The target was a bacterial [ribosomal protein bS18]-alanine N-acetyltransferase, an enzyme that acetylates the N-terminus of a small-subunit ribosomal protein. Its site spanned a helical stretch, several strands and nearby loops.

Target sequence: MDFYIKNVSKNDLAEILEIEKVCHARPWDEKAFNVEISKFFSALSFFFAARDKASDRLLGYIIADKIADYAHISNVAVAPEFRKNGIATGLLKQVERQVFAAGLSSLTLEVRENNEAALEMYKKFGYEIKGRRPKFYEDKYDGLIMWKRL

Starting minibinder, 63 residues: MKKEKFYKITFSVILGDKSEEFELLLPESKYTEEQVGEIQPDVAKALAKEYKAYVIPRQELVD

All structures and binding effects below came from computational prediction, not laboratory measurement.

At the start, the binder's first strand and following loop lay against target G131 to R133, and its helix faced target K31 to K39. Its third strand ran from target Y70 to D29. Each candidate was built on, and compared with, the best design so far, called the reference.

When Y54F and E60R were put into the binder, predicted affinity rose. Binder Y54, in a loop, had packed on target Y70, T108 and W147 and hydrogen-bonded to W147. Phenylalanine kept the packing without that bond, suggesting that the hydroxyl was dispensable. In the third strand, E60 had only grazed target D29, whereas R60 lay against target R26, despite their like charges, and hydrogen-bonded to the P27 backbone. Either mutation could have supplied the gain, and the pair became the reference.

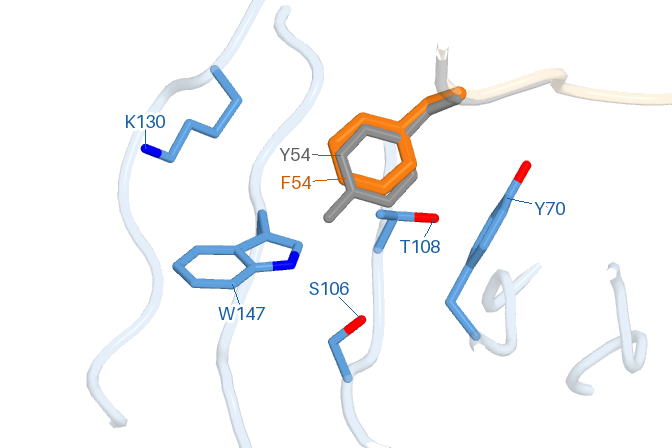
Y54F is shown with the old side chain in gray, the new one in orange and target residues, including Y70, T108 and W147, in blue. These views use one predicted model apiece and draw its polar contacts as dashes; the text goes by what most predictions agree on, which may be fewer bonds.

It seemed that R60I left predicted affinity lower. Isoleucine lost the contacts with target R26 and P27 and merely brushed D29. A short, branched hydrocarbon cannot donate a hydrogen bond and probably suited this polar patch poorly. R60 stayed.

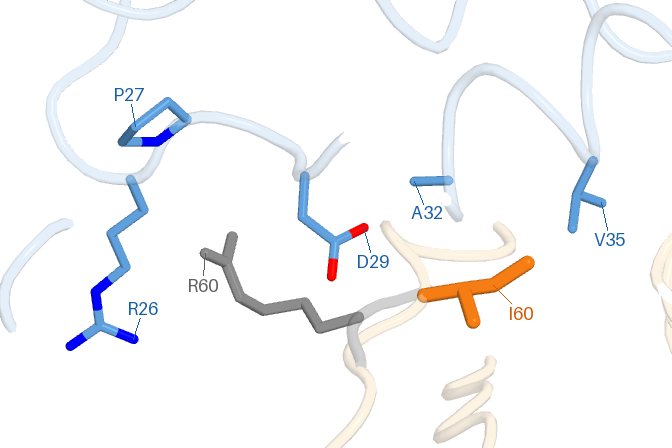
R60I is shown near target R26, P27 and D29.

Under D17F, the modelled interaction was essentially undisturbed. Both aspartate and phenylalanine packed on target R132 from this binder loop, so trading a negative charge for an aromatic ring brought no evident advantage. D17 was retained.

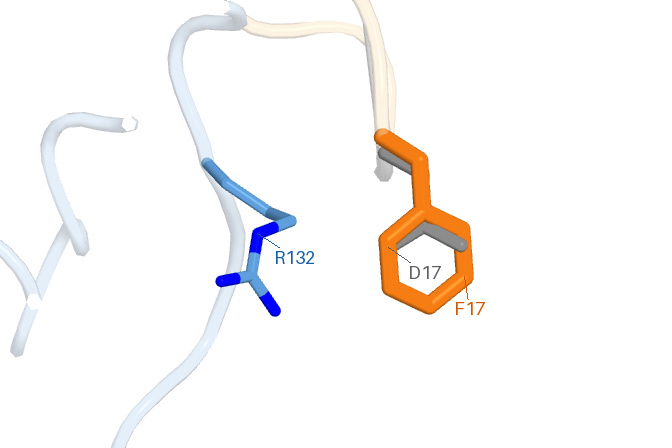
D17F is shown beside target R132.

With V36M in place, predicted binding fell. This residue of the binder's helix packed on target V35 before and after, and binder A44 gained contact with target I67. The contacts did not explain the decline, and the reference kept valine.

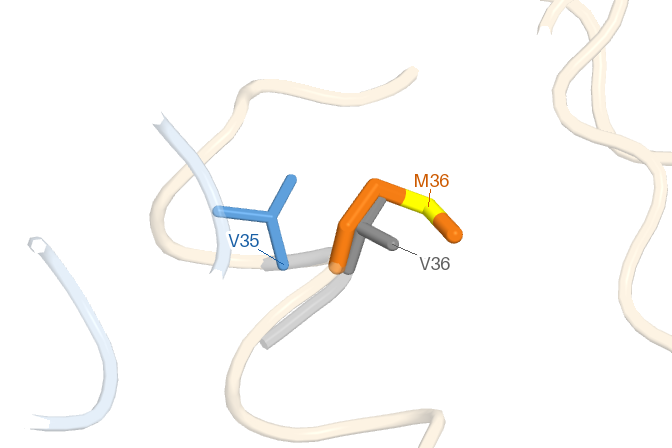
V36M is shown beside target V35.

The computed call for S12L was that binding was sharply down. Leucine, like serine, packed on target R133 from the first strand. However, binder I14 lost its contact with R133, and binder G16 lost its backbone hydrogen bond to target R132. The larger side chain may have pushed this edge of the binder away. It was dropped.

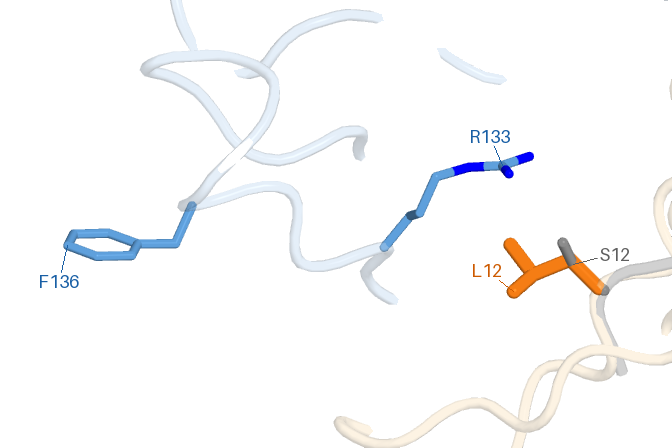
S12L is shown with target R133 and F136.

When V55A, R60Q and L61T went into the third strand, predicted affinity fell steeply. In the reference, binder V55 and L61 had made backbone hydrogen bonds to target Y70 and D29, with L61 also packing on K31 and R60 on R26. The candidate had no reliable pose, so its contacts could not be read or the loss assigned to one mutation. None was kept.

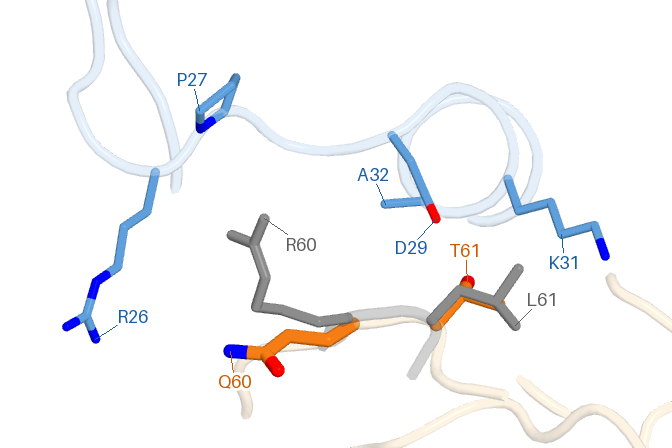
R60Q and L61T are shown with target R26, P27, D29 and K31.

S12Q with R58L appeared to leave modelled affinity much lower. Q12 still packed on target R133, but binder I14 again lost that contact, consistent with crowding by a larger residue at 12. In the third strand, leucine removed the like-charge pairing of R58 with target R133 and only skimmed target W28. Their effects could not be separated, and both were discarded.

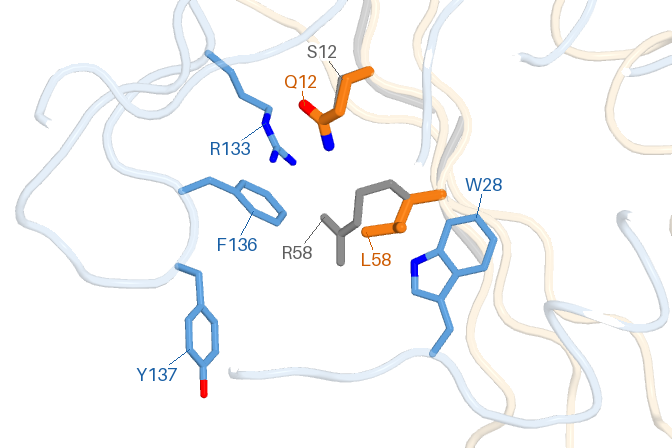
R58L and S12Q are shown with target W28, R133 and F136.

With D17N, the predicted interaction was about unchanged. Asparagine packed on target R132 as aspartate had, and binder R58 gained packing on target R133. Together with D17F, this suggested that the loop position did not need its charge. The reference stood.

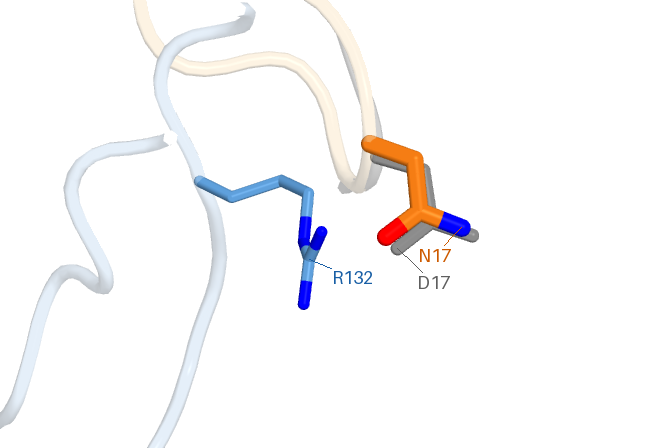
D17N is shown beside target R132.

With G37V, F54P and Q59L in place, computed binding fell a long way. In the helix, V37 packed on target V35 and K39, which glycine had hardly reached, while L59 preserved the third strand's contact with V35. Proline at 54 kept target W147 but lost Y70 and T108. Binder E33 also exchanged its salt bridge to target K31 and hydrogen bond to N34 for a bond to the V35 backbone. Losing the aromatic ring was one plausible cause among several, and the set was rejected.

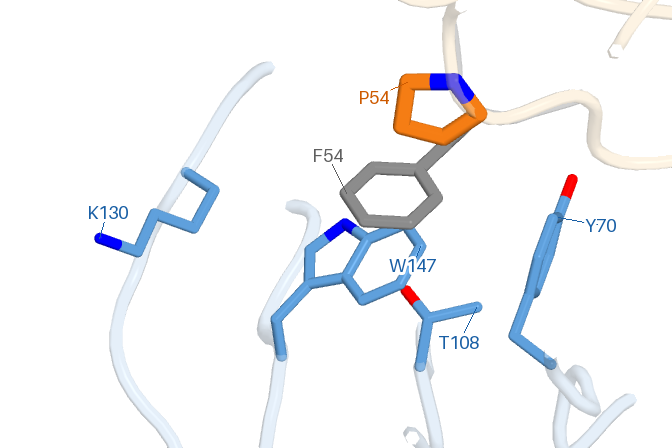
F54P is shown with target Y70, T108 and W147.

For E21P, the prediction was that binding was far down. Glutamate in the second strand had packed on target F136, whereas proline made no lasting contact. Binder R60 also lost target R26 and P27, although binder A44 gained target I67. Proline lacks a backbone NH and may have distorted the strand. E21 stayed.

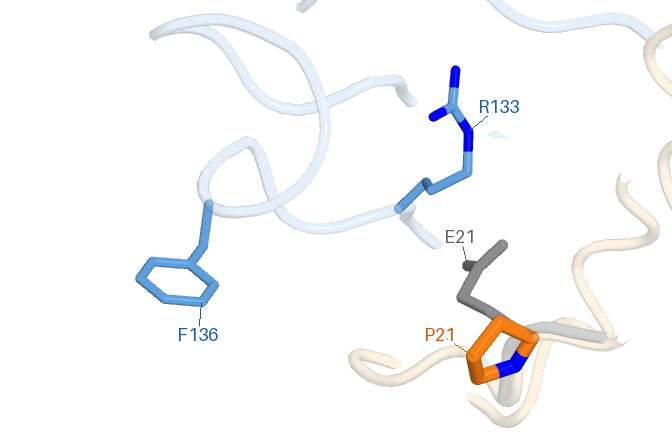
E21P is shown near target R133 and F136.

When P57I, R60K and L61Y entered the third strand, predicted affinity rose. I57 packed on target I67 as proline had, and Y61 retained the backbone bond to target D29 and the packing on K31. K60 gave up target R26 and P27 and barely reached D29, so those arginine contacts were not essential in this setting. Binder S19, P41 and Q59 gained packing on target R133, L44 and A32, respectively. Isoleucine may have made a more regular strand, but no mutation was isolated. All three passed into the new reference.

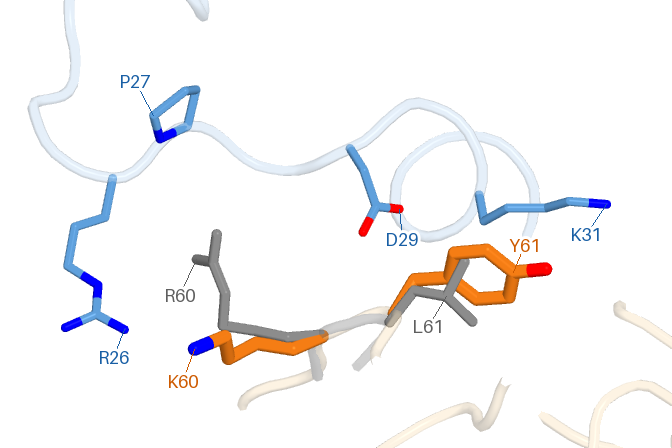
R60K and L61Y are shown with target R26, P27, D29 and K31.

It seemed that V36E, P41L and R58Q left expected affinity far lower. The original residues had packed on target V35, L44 and R133, respectively, but the candidate could not be placed with confidence. A charge against hydrophobic V35 may have been costly, though this remained conjecture. The reference was unchanged.

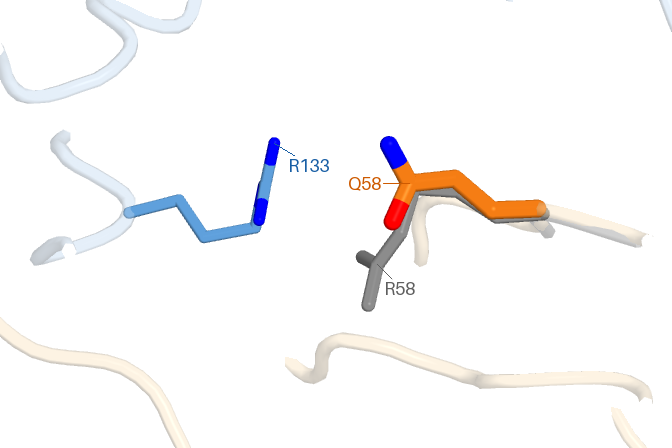
R58Q is shown near target R133, with the candidate laid onto the reference's pose.

Due to E21A and V55I, the modelled interaction was severely undermined. E21 had by now only brushed target R133, and alanine held no steady contact. I55 kept the backbone bond to target Y70, yet the pose shifted, separating binder I14 from target G131 and binder S19 from target R133. The local contacts did not reveal which mutation moved it, and neither was kept.

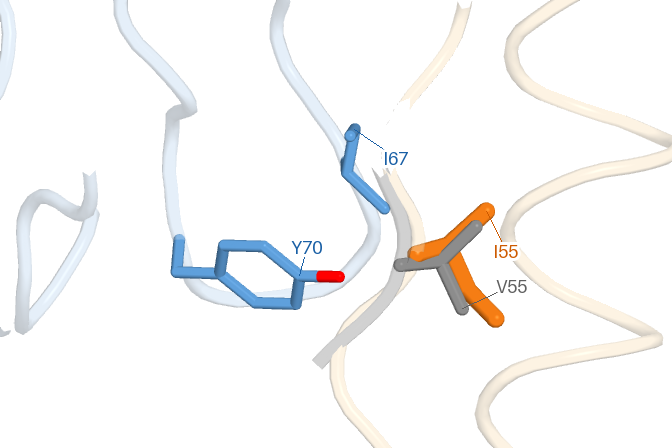
V55I is shown with target I67 and Y70.

With I14V and E33D in place, predicted binding fell. In the first strand, valine retained target I145 but lost G131 and R133. In the helix, aspartate kept target V35 and formed a salt bridge with K31, but lost the packing and hydrogen bond to N34. Binder E21 gained a salt bridge to target R133. The shorter side chains apparently gave up more than the new charge pairs returned, and both were dropped.

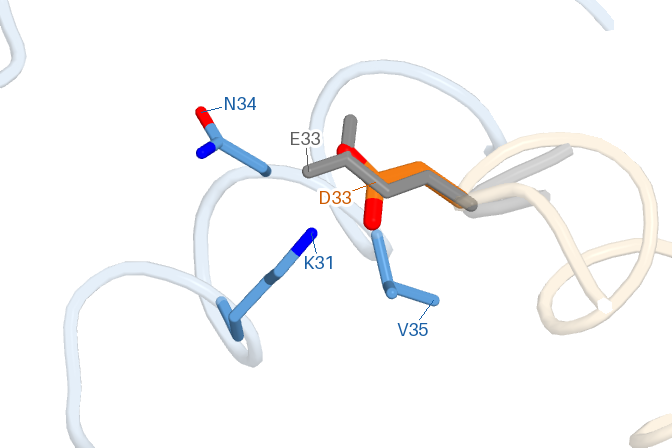
E33D is shown with target K31, N34 and V35.

The computed call for P41Y was that binding was up. Proline in the binder's helix had packed on target L44. Tyrosine kept that contact and reached target K66, while binder I57 gained packing on target D65. The ring probably covered more surface, including the hydrocarbon part of the lysine, and removing proline may have eased the helix. This became the reference.

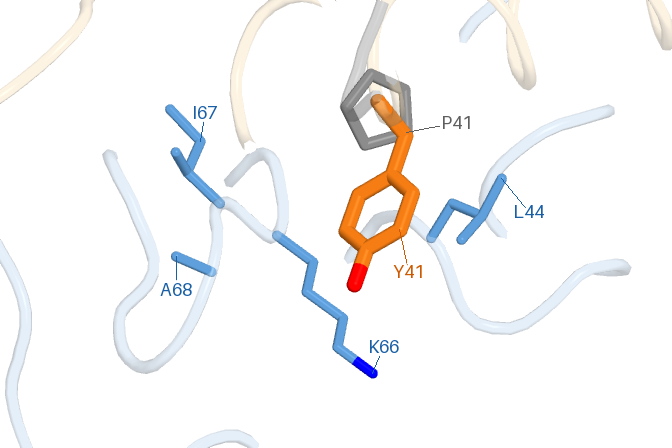
P41Y is shown with target L44, K66, I67 and A68.

When E28W, R58D and Q59V were put in, predicted affinity dropped heavily. In a binder loop, W28 replaced the salt bridge to target K31 with packing. D58 turned the like-charge pairing with target R133 into a salt bridge, but V59 lost glutamine's packing on target A32 and V35 and its hydrogen bond to target E36. Binder S12 and I56 gained contacts with R133, and binder E33 gained a salt bridge to K31. These gains apparently did not offset the losses, and the set was discarded.

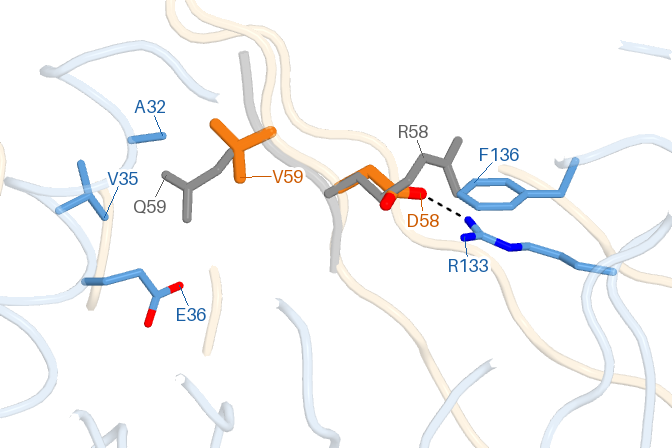
Q59V and R58D are shown with target A32, V35, E36 and R133.

The best design was therefore the P41Y candidate, which also carried Y54F, P57I, E60K and L61Y. Its predicted binding was far better than the start's, and its interface was modelled with confidence.

Final sequence: MKKEKFYKITFSVILGDKSEEFELLLPESKYTEEQVGEIQYDVAKALAKEYKAFVIIRQKYVD

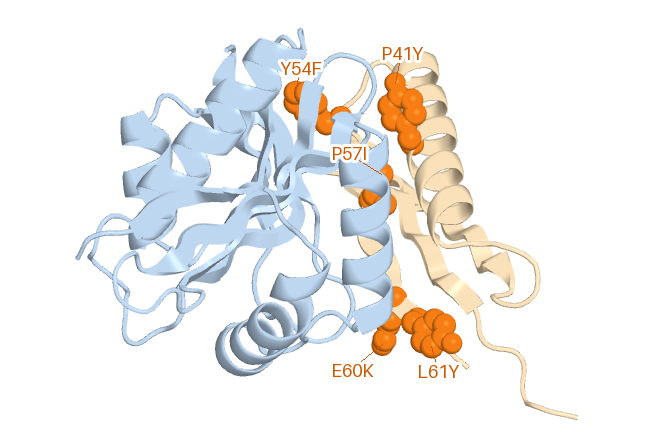
The final complex is shown with the target in pale blue, the binder in pale orange and side chains that differ from the start as orange spheres.

Overall, the predictions favored a binder with aromatic rings at 41, against target L44 and K66, and at 54, against target Y70, T108, K130 and W147. Backbone hydrogen bonds ran from binder G16, V55 and Y61 to target R132, Y70 and D29. A small residue at 12 was preferred, along with isoleucine at 14 to cover target G131, R133 and I145. Along the target's helical stretch, the favored design kept V36 on V35 and used polar E28, E33 and Q59 to reach K31, N34 and E36, respectively. I57, K60 and Y61 were supported only as a group, and position 17 tolerated both substitutions tried.

The predictions argued against bulk at 12, proline at 21, methionine at 36, isoleucine at 60, and shortening 14 and 33 together. Every candidate that replaced R58 fared much worse despite removing a like-charge pairing, though each carried other mutations. An added salt bridge was no guarantee of better predicted binding when packing was lost elsewhere.